Recognition of a DUF2617 family protein by a minibinder

The target is a DUF2617 family protein from Hymenobacteraceae, possibly a single domain of it.

Target sequence: MSEKIYSELQHLPGLPLTKTTRLGHVQFFHFGKAHITNASGLILDVGAWTLEVACHWQLEEAGTVAIRFEDAGIPRDTQALADPTFDPLVPGSNLRDRKLQELVRHQREHLQVQQVAATPDGDIIITFANQQVLHIRPSQGVLETTAYFWRFFSNTGTQEALSFGPNGVERA

Starting binder, 75 residues: MKRKIRASVRPLPNTNKVYVHLEIEETDDGEVTRTVADEIVEFPPQVMRLIRINGSFFIPLKVNGKTYTVYAELN

Predicted complex (target, then binder):
């Protein structure tokens, strides 16, 4: 299991973390840069590879947790804290979104993937050139409503997605 | 001709529609023309999912008989 995950993740070394997006509880980490075009003339800015995460994750720096999974429950700033209509599921509303946005905006050239590792429990460990670590942690918690805990896919190639979920590793 | 385009894009909740506020400034031989447009664009469901996942896109919009390629980011 971990050998197959490790092998597939070898597409990441050398690519920068270029963008993050979020839909509800699901976090997307986009690596590299590409465009795709559909028949209607729409052009989408995409990563070359995307890690879709429906489980616990965190960003670590110098032995501490710099971006906590639970920061999603905290309003993004003092103004949002005073807003009684705070909804952590709205993209951009929470402190975790803010920290990720600031990270990518200000550290982009330092967020090149240096190495990746995988564990038997399906965790993914991504070390960046600046020594920050993105830790994808299905071992620490999963979203009960999703079919997969995480997925890894190419946006421009024909490769099947690698998925990790309740039935282990699958290609879909 | 020089062209500056500003777009504000907001998805409409629980729909396959996007609201676009568009401001276009065109300079031709020193003459400046400004156009403002508000559009609702509907996408097929599978396209809308890709837009939401990726968060940014280029879209052709037709305003006053002219087609503009607009860069947009979702909030």
């Amino acid at each position: 299991m971990s050998e197959k995950i490790y092998s597939e993740l070898q597409h990441l070394p050398g690519l920068p973390l270029t963008k993050t997006t979020r839909l509800g509880h699901v976090q997307f980490f986009h690596f590299g840069k590409a465009h795709i075009t559909n028949a209607s003339g729409l052009i989408l800015d995409v990563g070359a590879w995307t890690l879709e995460v429906a489980c616990h994750w965190q960003l670590e720096e110098a032995g501490t947790v710099a971006i906590r999974f639970e920061d999603a429950g905290i309003p993004r700033d003092t103004q949002a804290l005073a807003d009684p209509t705070f909804d952590p599921l709205v993209p951009g509303s929470n402190l975790r979104d803010r920290k990720l946005q600031e990270l990518v905006r200000h550290q982009r050239e330092h967020l090149q993937v240096q190495q990746v590792a995988a564990t038997p429990d399906g965790d993914i460990i991504i070390t960046f050139a600046n020594q920050q670590v993105l830790h994808i942690r299905p071992s620490q918690g999963v979203l009960e409503t999703t079919a997969y805990f995480w997925r890894f896919f190419s946006n421009t190639g024909t490769q099947e997605a690698l998925s990790f979920g309740p039935n282990g590793v699958e290609r879909a | 001709m020089k062209r500056k385009i500003r777009a504000s894009v907001r998805p409409l909740p629980n729909t396959n529609k996007v609201y676009v506020h568009l401001e276009i400034e065109e300079t031709d031989d020193g003459e400046v023309t400004r156009t403002v447009a508000d559009e609702i664009v509907e996408f097929p469901p599978q396209v809308m999912r890709l837009i939401r996942i990726n968060g940014s896109f280029f879209i052709p919009l037709k305003v006053n008989g002219k087609t503009y390629t607009v860069y947009a980011e979702l909030n």

The site lies mostly on target strands, taking in Lys19, Thr21, Leu23, Phe28, His30 and the stretch from Gly41 to Val46. The binder meets it with its first helix and fourth strand, which pairs with the target backbone at Ile43 and Asp45. All structures and changes in binding described here are computational predictions, not measured results. Each candidate carries swaps in the binder and is compared with the reference, the best design up to that point.

The first candidate combines I53T and F58N and is expected to reduce affinity. In the reference, binder Ile53 rests on target Phe28 while its backbone hydrogen-bonds to Thr21 and His30, and binder Phe58 lies against target Ile43. Both swaps put small polar groups at nonpolar contacts, a plausible cost, but the candidate cannot be placed reliably and neither swap can be singled out.

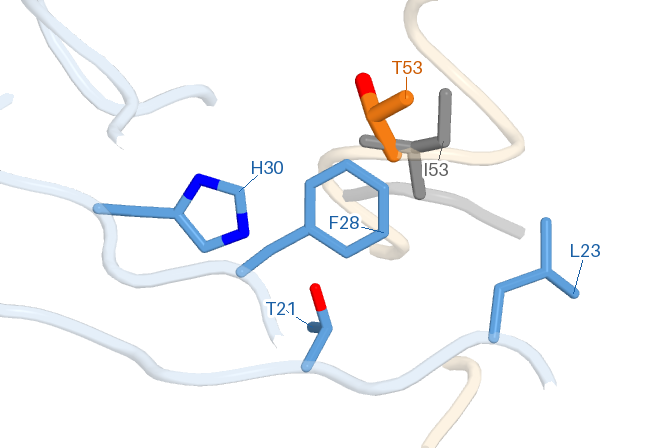
I53T near target Thr21, Leu23, Phe28 and His30, with the old side chain gray, the new one orange and target residues blue. The close-ups each come from a single predicted structure, whose polar contacts are dashed; a bond that most other predictions lack is treated as absent in the text.

R49F with N75M is expected to give a weaker binder. Binder Arg49 only grazes target Glu52, as binder Asn75 does target Pro91, and no dependable arrangement emerges after the swaps. Removing a positive charge near a glutamate may matter, though such faint contacts explain little.

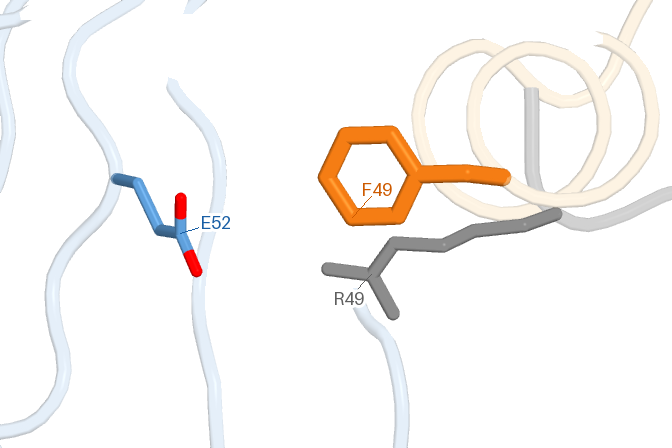
R49F beside target Glu52.

S56T is expected to leave affinity about unchanged. Like serine, binder Thr56 hydrogen-bonds to target Lys19 and pairs with the backbone of Asp45, although its other bond to Asp45 now goes to the main chain. Keeping a small hydroxyl side chain seems to preserve the essentials. The starting design remains the reference.

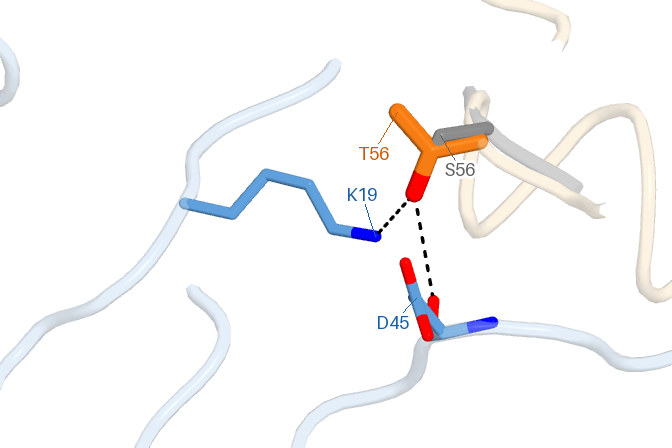
S56T with target Lys19 and Asp45.

The pair V47M and S56Y is expected to reduce affinity, and its position on the target is uncertain. Binder Val47 had only brushed target Asn38 and Leu42, whereas binder Ser56 was hydrogen-bonded to target Lys19 and Asp45. Tyrosine may be too large for that spot, but the methionine could also contribute.

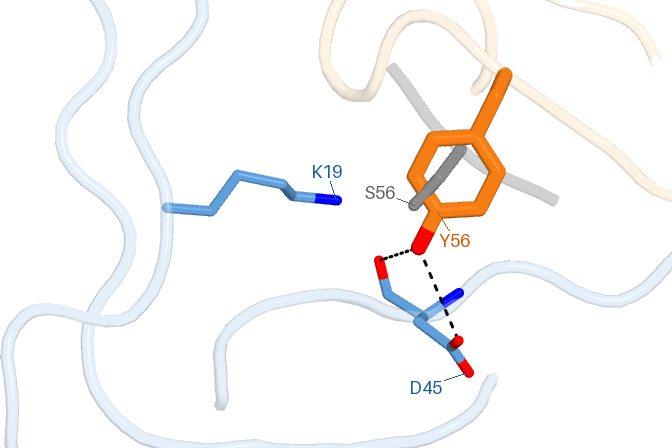
S56Y with target Lys19 and Asp45.

With F57L alone, the candidate is expected to be a weaker binder. Binder Phe57 covers target Leu42 and Leu44, and the leucine version finds no convincing fit. Since leucine is also hydrophobic, the inference is that this surface needs the reach and broad face of the ring.

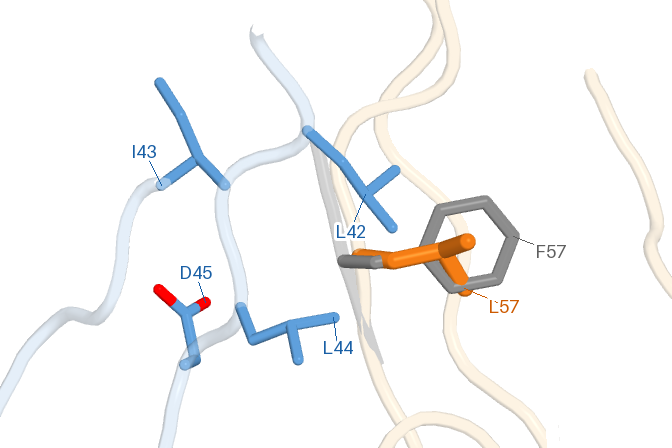
F57L against target Leu42, Ile43, Leu44 and Asp45.

L50H is expected to lower affinity. Binder Leu50 leans on target Leu44, and with histidine the complex is no longer modelled with confidence. A polar ring probably makes a poor partner for this aliphatic side chain.

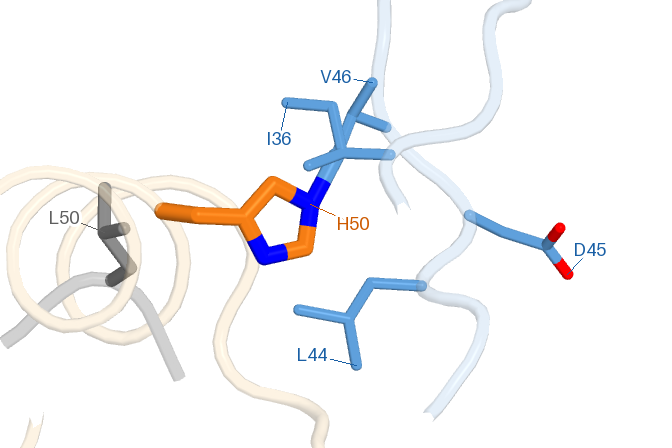
L50H among target Ile36, Leu44, Asp45 and Val46.

F58Q is expected to enhance affinity greatly. Binder Gln58 keeps both the backbone pairing and the packing that phenylalanine had with target Ile43. Nearby, binder Asn54 gains hydrogen bonds to target Lys19 and the Asp45 backbone, while binder Ser56 loses its bond to Lys19 and binder Phe43 and Ile51 leave target Leu42. Glutamine may be long enough to lie along Ile43 while offering its amide to water, though these mixed changes do not fully explain the gain. This candidate becomes the reference.

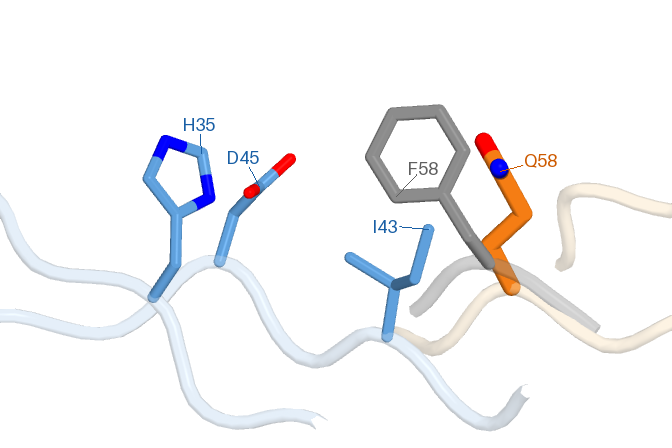
F58Q with target His35, Ile43 and Asp45.

Adding I53V and P60M is expected to make a weaker binder. Binder Val53 retains the contacts of isoleucine, but binder Met60 scarcely reaches target Gly41, on which proline had rested. Target Leu42 regains binder Phe43 and Ile51 and loses Ile59. Proline's compact ring may suit the exposed backbone at a glycine, although the shorter valine could share the blame.

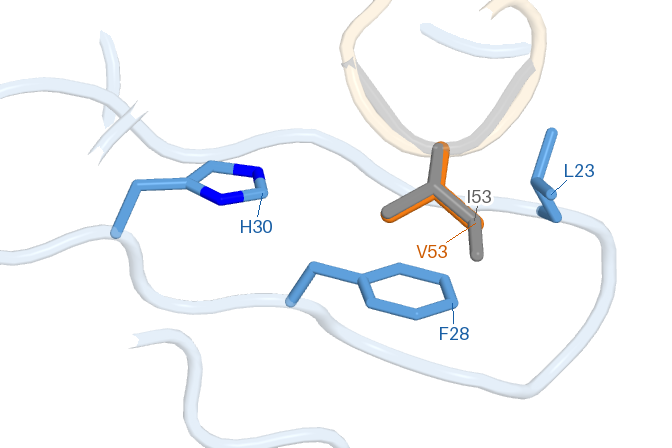
I53V near target Leu23, Phe28 and His30.

Little change in affinity is expected from I59L. Binder Leu59 sits on target Leu42 as isoleucine did, and binder Phe43 returns to that residue too. Either branched hydrocarbon appears to serve, and the reference keeps Ile59.

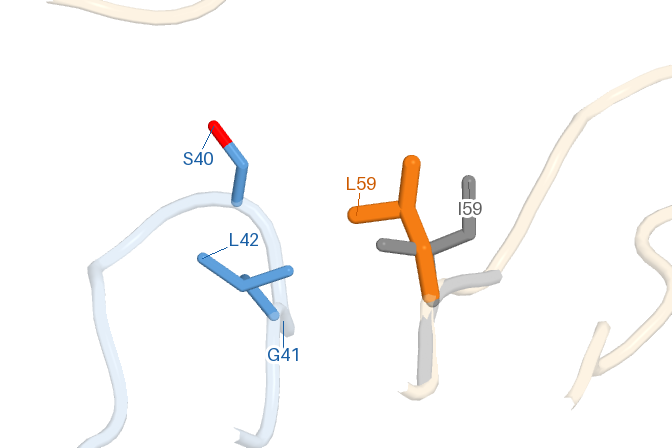
I59L beside target Ser40, Gly41 and Leu42.

The candidate with V18L and G55R is expected to be a much stronger binder. Binder position 18 has no lasting target contact in either form, but binder Arg55 lies against target Thr21, which glycine hardly reached. Binder Ile51 returns to target Leu42, binder Ser56 pairs and packs with target Asp45, and an unfavorable approach of binder Arg49 to target Arg151 disappears. Binder Asn54 loses its recently gained bonds. The new arginine contact is an attractive explanation, but Leu18 could help through the fold. Both swaps enter the reference.

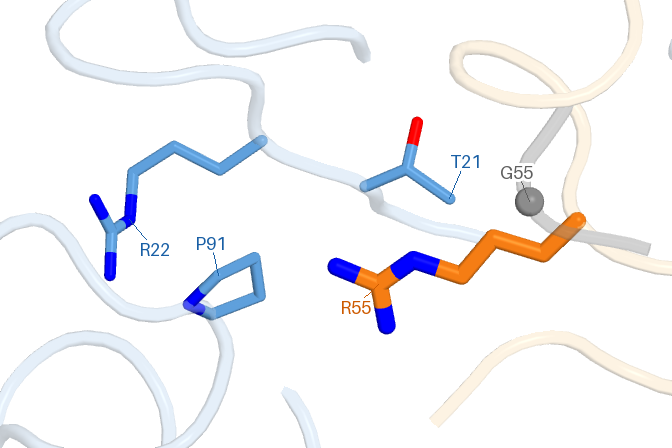
G55R with target Thr21, Arg22 and Pro91.

Together, L50E and F57L are expected to reduce affinity sharply. Binder Glu50 leaves target Leu44 to hydrogen-bond with Asn38, and binder Leu57 only skims target Leu42, Ile43 and Leu44. Binder Ile51 and Pro60 also lose their packing on target Leu44 and Gly41, respectively. New contacts with target Ser40 and Asp45 apparently cannot repay the lost hydrophobic cover, in keeping with the earlier result for F57L alone.

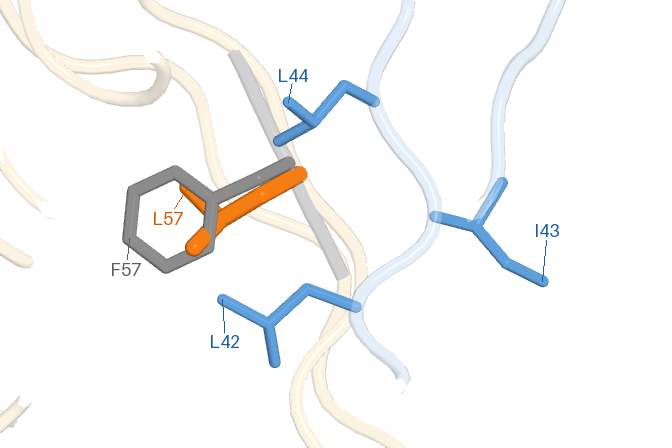
F57L against target Leu42, Ile43 and Leu44.

I53L with N54D is expected to yield a far weaker binder, and no trustworthy complex is obtained. In the reference, binder Ile53 and Asn54 rest on target Phe28 and Val46, with backbone bonds to Thr21 and Lys19. Altered branching could disturb this fit, and a new carboxylate could be repelled by target Asp45. The two effects cannot be separated.

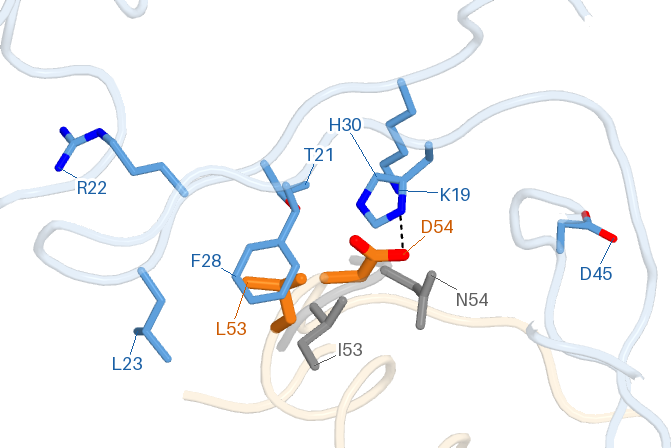
N54D and I53L among target Lys19, Thr21, Arg22, Leu23, Phe28, His30 and Asp45.

A large drop in affinity is expected for L50E with N54Q. Binder Gln54 keeps the contacts of asparagine and adds hydrogen bonds to target Lys19 and Asn155. Binder Glu50 stays on target Leu44 this time, but that sets a charge against hydrocarbon, which is probably costly. Binder Phe43 and Val47 pick up target Ser40 and Asn38, while binder Ile51 and Pro60 again lose their packing. Glutamate is the common suspect in both L50E candidates, though it is never tried alone.

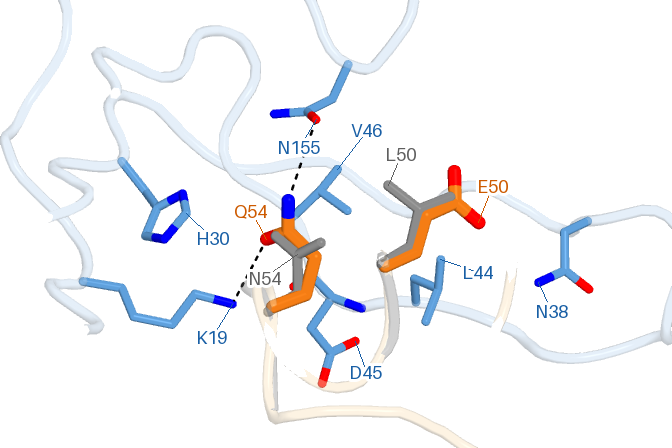
N54Q and L50E among target Lys19, His30, Asn38, Leu44, Asp45, Val46 and Asn155.

The swaps R52L and S56T are expected to enhance affinity. Binder Leu52 touches target Leu23 more lightly than arginine did, binder Thr56 keeps the pairing and packing with target Asp45, and binder Ile51 slips off target Leu44. These contacts do not account for the gain. Threonine's preference for strands may help, but S56T was neutral in the starting design, so neither swap earns sole credit. Both are carried into the reference.

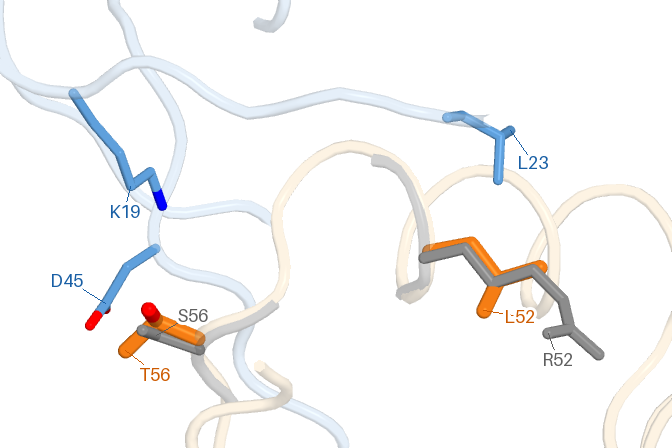
S56T and R52L with target Lys19, Leu23 and Asp45.

Combining V47S and R55Q is expected to produce a much weaker binder. Binder Ser47 hydrogen-bonds to target Asn38, which valine had only grazed, and binder Gln55 stays on target Thr21 while adding a bond to the Arg22 backbone. The contacts alone would not suggest a loss. Giving up valine's hydrophobic bulk or arginine's length and charge may outweigh the new bonds.

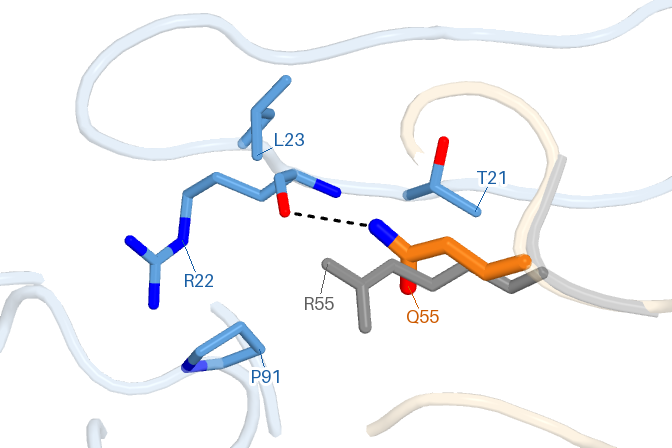
R55Q with target Thr21, Arg22, Leu23 and Pro91.

The best design overall carries V18L, R52L, G55R, S56T and F58Q. It is expected to be a far stronger binder than the starting design, and its interface is modelled with confidence.

Final binder: MKRKIRASVRPLPNTNKLYVHLEIEETDDGEVTRTVADEIVEFPPQVMRLILINRTFQIPLKVNGKTYTVYAELN

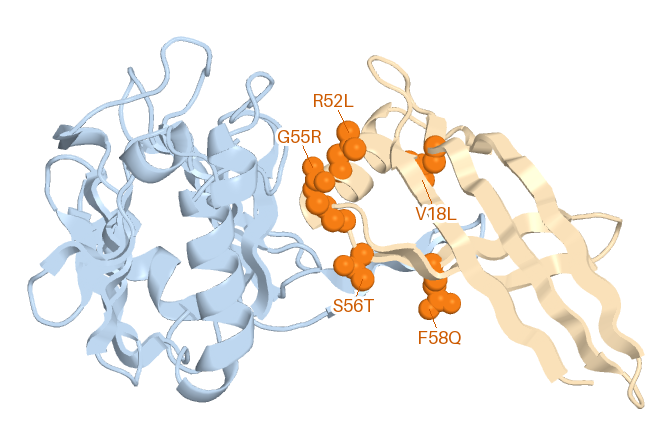
The whole final complex, with the target pale blue, the binder pale orange and the side chains that differ from the start as orange spheres.

For this target, the predictions favor a binder strand paired with the backbone at Ile43 and Asp45, flanked by hydrophobic cover for target Leu42 and Leu44. That cover comes from the binder's aromatic Phe57, aliphatic Leu50 and Ile51, and isoleucine or leucine at 59. Along the same binder strand, they favor serine or threonine at 56, glutamine over phenylalanine at 58, and keeping Pro60 against target Gly41.

In the binder's helix and loop, the favored design holds Ile53 on target Phe28 and Asn54 on target Val46, with backbone bonds to Thr21 and Lys19. Binder Arg55 lies on target Thr21, and binder Arg49 forms a salt bridge with target Glu52. These binder residues, like Leu18 and Leu52, are supported only by paired swaps.

The predictions argue most directly against shrinking binder position 57 or making position 50 polar, and more tentatively against bulk at 56 or changes at 53 and 54. They give no reason to trade hydrophobic packing for extra hydrogen bonds, since several candidates gain such bonds and are still expected to bind much more weakly.